The target was a MerR family transcriptional regulator from Actinomycetes, and the sequence used may represent just one domain of the protein.

Target sequence: MRIGELAERAGTSTRALRYYEQRGLLSARRTSSGYRDYDEDDARQVREIRALLDIGFDLEETRPFVECLRAGHDAGDECPASLAVYRRKLAELDACIDRMQAIRAHLAGQLEQTERAHAGGGSAERAPGPATPAVAAAATLPEPPEPRCTLTSGPPAAPTASTKESR

Starting design, an 80-residue minibinder: SRLTRIYLSNARIRYLRGKLAFVRQELRDHRAAYAALLGNDSGGAVRRRRQLARWIAEDEQNEREILEEIAELEAWLAAQ

The site combined helical and loop residues of the target. Its helices supplied Arg15, Ala16, Arg18, Tyr19, Tyr20 and Gln22, along with Leu53 to Ile55, Leu59, Lys89 and Leu93. Its loops added Ser13, Gly56, Asp58 and several residues between Thr150 and Ala157. The binder met this surface mainly with its first helix and partly with its second.

All structures were computed, as was every verdict on whether an edit strengthened, weakened or maintained binding; nothing was measured. Each variant carried one edit to the binder and was compared with the best design so far, initially the starting design.

## Variant 1: E26K

The E26K edit was predicted to impair binding severely. Glu26, on the binder's first helix, had formed a salt bridge with the target's Arg18. The lysine variant could not be placed reliably on the target, so its contacts were unknown. Reversing the charge probably replaced an attraction with repulsion, in a region where the target also presented Arg15. Glu26 was retained.

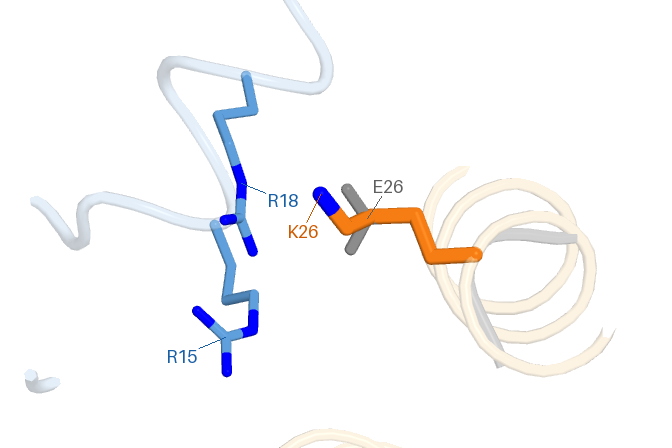
E26K, with the variant laid onto the earlier design's pose near target Arg15 and Arg18, showing the old side chain in gray, the new one in orange and target residues in blue. The close-ups each come from a single predicted structure, whose polar contacts are dashed; the discussion ignores those that don't recur across predictions.

## Variant 2: F22H

With F22H, predicted affinity decreased sharply. The binder's Phe22, a turn before Glu26, had rested against the target's Arg18, Tyr19 and Gln22, and no dependable arrangement of the complex emerged once it was replaced. Histidine keeps a flat ring but is smaller and more polar, so it may have covered the target's tyrosine and the neighboring side chains less well. The edit was dropped.

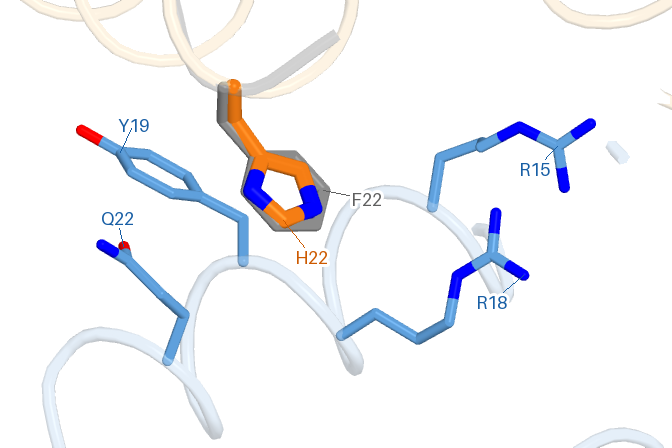
F22H, overlaid on the earlier design's pose, with target Arg15, Arg18, Tyr19 and Gln22.

## Variant 3: Y15R

Introducing Y15R caused a large decrease in predicted affinity. Tyr15, in the binder's first helix, had packed against the target's Tyr19, Tyr20 and Leu53 and hydrogen bonded to its Glu165. The modelling left the arginine variant's position uncertain. A flexible, charged side chain was probably a poor substitute for a ring fitted among aromatic and aliphatic neighbors. Tyrosine stayed.

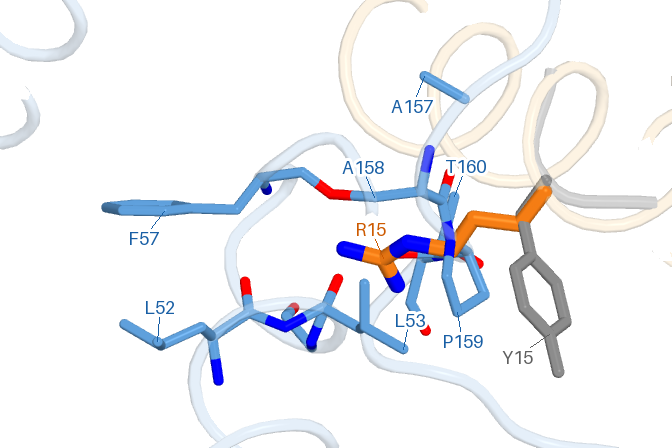
Y15R, superimposed on the earlier design's pose, with target residues including Leu52, Leu53, Asp54, Phe57 and Ala157 to Thr160.

## Variant 4: G18Y

G18Y was predicted to weaken binding greatly. Gly18 lay on the first helix between the binder's Tyr15 and Phe22 and only grazed the target's Tyr19. No trustworthy binding mode was found for the variant. Glycine's lack of a side chain may have let the helix approach closely, leaving too little room for a bulky ring. The glycine was kept.

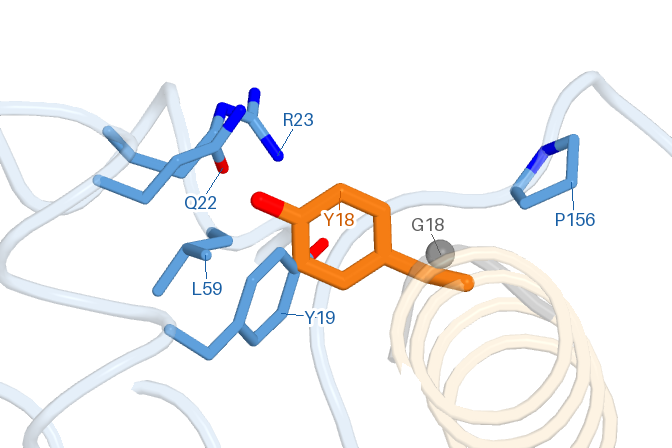
G18Y, laid onto the earlier design's pose, with target Tyr19, Gln22, Arg23, Leu59 and Pro156.

## Variant 5: Y15W

The Y15W edit lowered predicted affinity markedly. It replaced the binder tyrosine that had nestled against target Tyr19, Tyr20 and Leu53, and the resulting complex was too uncertain to interpret. Tryptophan is aromatic, but it is larger and lacks the hydroxyl group. Taken with the arginine result, this suggested a need for tyrosine's particular shape and hydrogen bonding, beyond simply a ring or a large side chain. The starting design remained the best design so far.

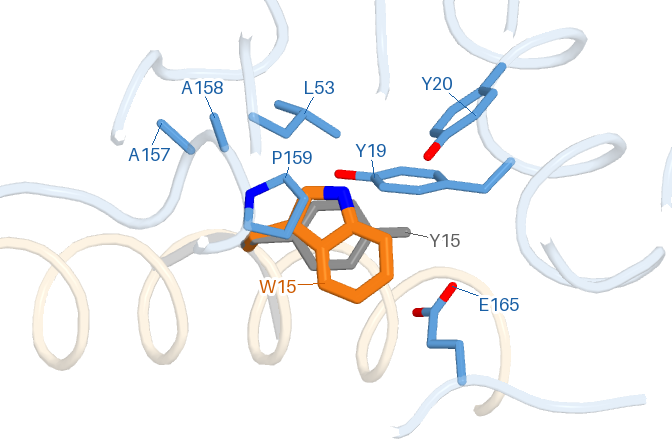
Y15W, overlaid on the earlier design's pose, with target Tyr19, Tyr20, Leu53, Ala157 to Pro159 and Glu165.

## Variant 6: I6N

Predicted affinity decreased with I6N. Ile6, near the beginning of the binder's first helix, had leaned on Leu151 in a target loop. The asparagine variant had no reliable placement. A polar amide is a poor partner for leucine, and asparagine also favors helices less than isoleucine does, so either effect could have contributed. The edit was not carried forward.

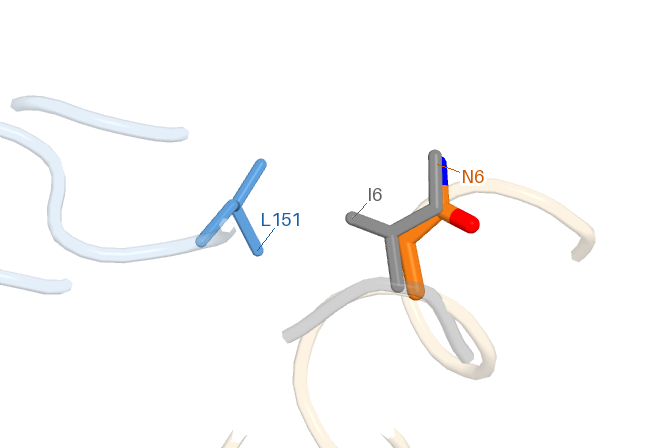
I6N on the binder, shown with target Leu151.

## Variant 7: K19Y

K19Y was predicted to improve binding substantially. Lys19, on the binder's first helix, had packed against the target's Arg15 and Tyr19 and formed a salt bridge with its Glu165. The new tyrosine gave up that salt bridge, kept the packing and also reached target Ala16. The binder shifted, bringing its Tyr15 against target Leu59 while its Leu3 lost touch with target Met100.

A neutral ring probably suited this patch because it offered a broad packing surface and removed a positive charge from beside the target's Arg15. This variant became the best design so far, and later variants all carried K19Y.

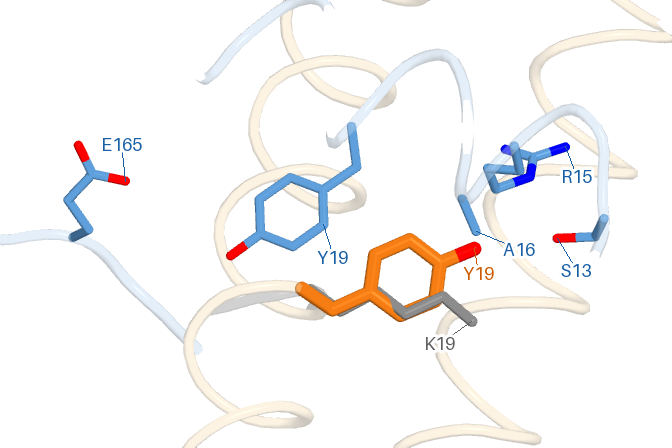
K19Y on the binder, with target Ser13, Arg15, Ala16, Tyr19 and Glu165.

## Variant 8: I70M

I70M left predicted affinity essentially unchanged. Position 70, on the binder's second helix, made no consistent contact with the target as either isoleucine or methionine. Although the modelled binder moved, exchanging hydrophobic side chains away from the interface appeared to matter little. Ile70 was left in place.

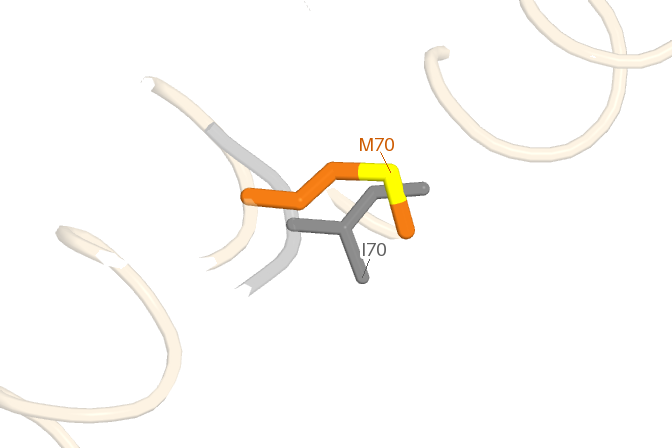
I70M on the binder, with no target residue near enough to be drawn.

## Variant 9: Y7L

The Y7L edit was predicted to impair binding. In the best design so far, Tyr7 on the binder's first helix lay against the target's Gly56, Leu93 and Leu151. Of these, leucine reached only Leu151. The binder also repositioned, and its Glu58 lost a salt bridge with target Arg15. Leucine preserved hydrophobic character but seemed too short to span these separate parts of the target. Tyr7 was retained.

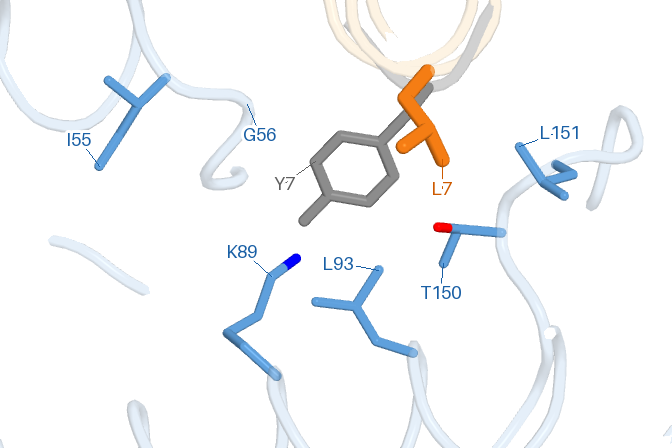
Y7L on the binder, with target Ile55, Gly56, Lys89, Leu93, Thr150 and Leu151.

## Variant 10: F22H

Tried again, now alongside K19Y, F22H produced a steep decrease in predicted affinity. This time the contacts could be examined. Histidine still packed against the target's Tyr19 and Gln22, and even hydrogen bonded to Gln22, but it lost phenylalanine's contact with target Arg18. As the binder shifted, its Glu26 lost the salt bridge to Arg18 and its Tyr19 moved off target Ala16, though its Leu3 picked up target Leu151.

The added hydrogen bond apparently did not make up for these losses. Both tests at this position pointed to the value of the larger, nonpolar ring, and Phe22 stayed.

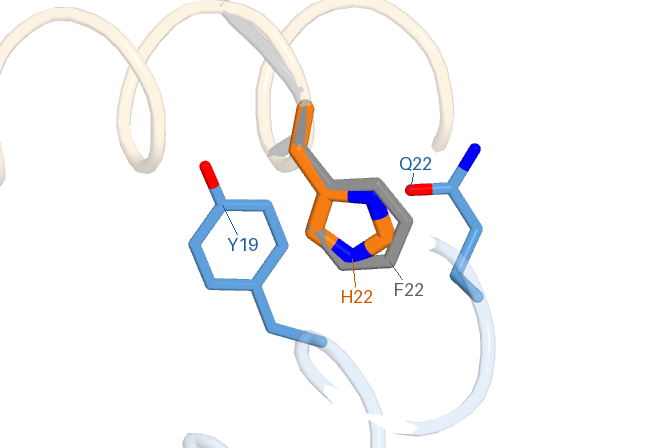
F22H, with the old binder laid onto the new pose, beside target Tyr19 and Gln22.

## Variant 11: N62D

With N62D, predicted affinity increased. Asn62, on the binder's second helix, had packed against the target's Arg15. Aspartate, nearly identical in shape, maintained that contact and added a salt bridge to the same arginine. In the adjusted pose, the binder's Tyr19 gained a hydrogen bond to the target's Tyr19 involving the backbone, while the binder's Glu58 lost its salt bridge with Arg15.

The arginine thus exchanged acidic partners, which suggested that the placement of the negative charge mattered. The design carrying K19Y and N62D became the best design so far.

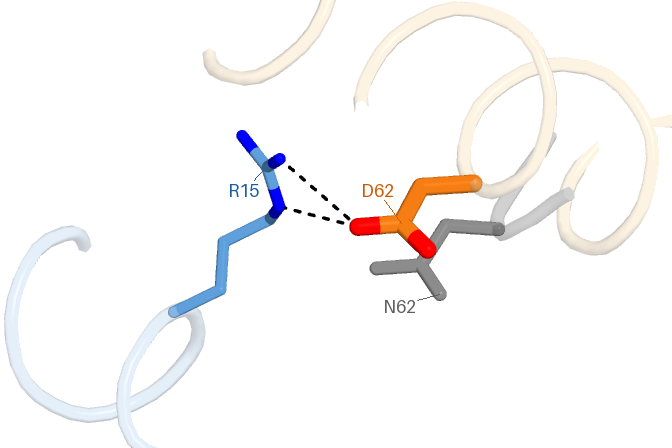
N62D on the binder, shown with target Arg15.

## Variant 12: Q25E

Q25E was predicted to preserve binding at about the same level. Gln25, on the binder's first helix, had no persistent target contact, whereas glutamate hydrogen bonded to the target's Gln22 in a shifted pose. A bond at the edge of an interface competes with water, which may explain why it brought no clear benefit. The edit was not adopted.

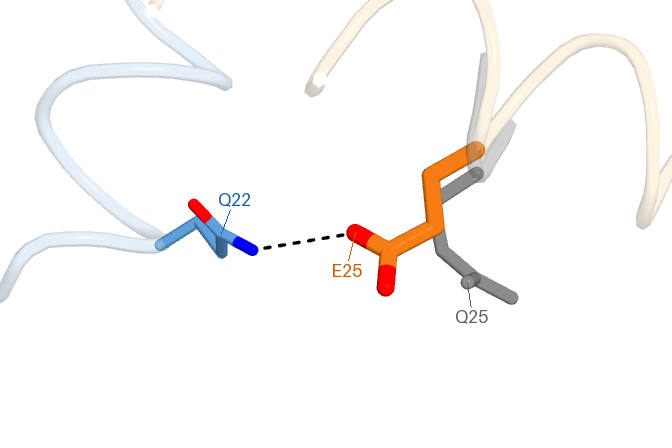
Q25E on the binder, shown with target Gln22.

## Variant 13: D59N

Making the D59N edit decreased predicted affinity. Asp59, a turn before Asp62 on the binder's second helix, had formed a salt bridge with the target's Arg15, which asparagine merely brushed. The binder moved, and the backbone hydrogen bond between its Tyr19 and the target's Tyr19 disappeared. Because the two side chains are so similar in size, the lost charge was the likely cause, mirroring the result at position 62. Asp59 was kept.

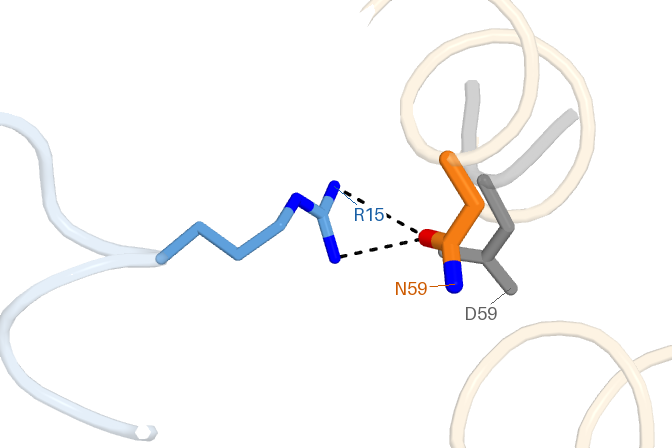
D59N on the binder, shown with target Arg15.

## Variant 14: D29E

Predicted affinity held roughly steady with D29E. Neither aspartate nor glutamate at this position on the binder's first helix engaged the target consistently. The edit lengthened the side chain without altering its charge or finding a partner, and it was set aside.

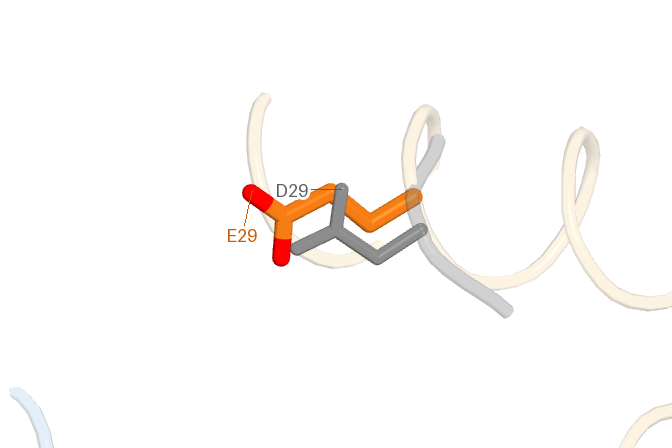
D29E on the binder, with no target residue close enough to appear.

## Variant 15: V46A

V46A made no appreciable difference to predicted affinity. Val46, on the binder's second helix, had no regular contact with the target, and neither did the smaller alanine. The pose shifted, but the contacts offered no explanation for the movement. Valine remained.

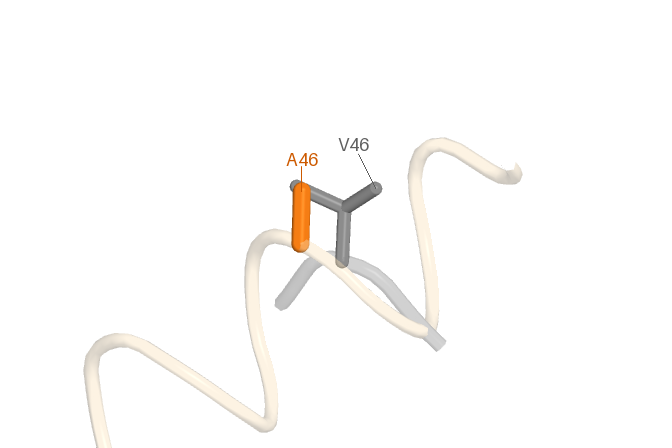
V46A on the binder, with no target residue within drawing range.

## The final design and what the target favors

The best design overall was variant 11, which combined K19Y and N62D. Its predicted binding was much stronger than that of the starting design, and its interface was modelled with confidence.

Final sequence: SRLTRIYLSNARIRYLRGYLAFVRQELRDHRAAYAALLGNDSGGAVRRRRQLARWIAEDEQDEREILEEIAELEAWLAAQ

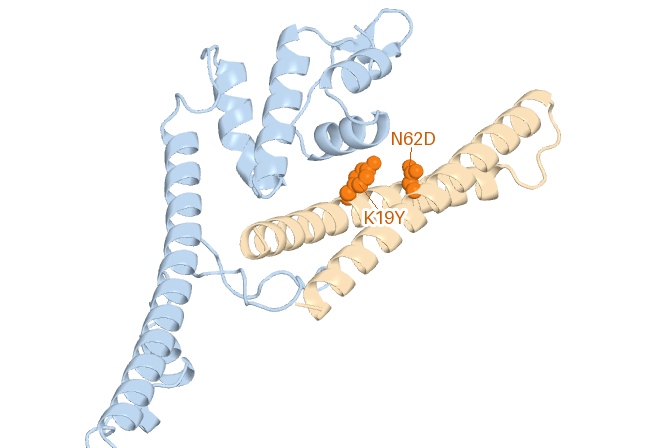
The whole final complex, with the target in pale blue, the binder in pale orange and the side chains changed from the start, Tyr19 and Asp62, as orange spheres.

The predictions favored an aromatic face along the binder's first helix. This meant tyrosine at position 15 against target Tyr19, Tyr20, Leu53 and Leu59; tyrosine at 19 against target Arg15, Ala16 and Tyr19; and phenylalanine at 22 against target Arg18, Tyr19 and Gln22. Among these rings, glycine was preferred to tyrosine at 18. Earlier in the helix, tyrosine at 7 spanned target Gly56, Leu93 and Leu151, and isoleucine was preferred to asparagine at 6.

They also favored acidic residues around the target's arginines. In the final model, the binder's Asp59 and Asp62 paired with Arg15, and its Glu26 with both Arg15 and Arg18. Other binder contacts went untested: Leu8 with target Ile55, Ala11 with target Gly56, Arg17 with the backbone of target Pro156, and Arg14 with target Asp58, although Arg14 also lay near the like charge of target Lys89.

On this computed evidence, the things to avoid were positive charge at binder positions 19 and 26, neutral amides at 59 and 62, bulk at 18, and replacements that altered the fit of the rings at 7, 15 and 22. The edits at 25, 29, 46 and 70, on the rim of the interface or away from it, offered no clear predicted gain.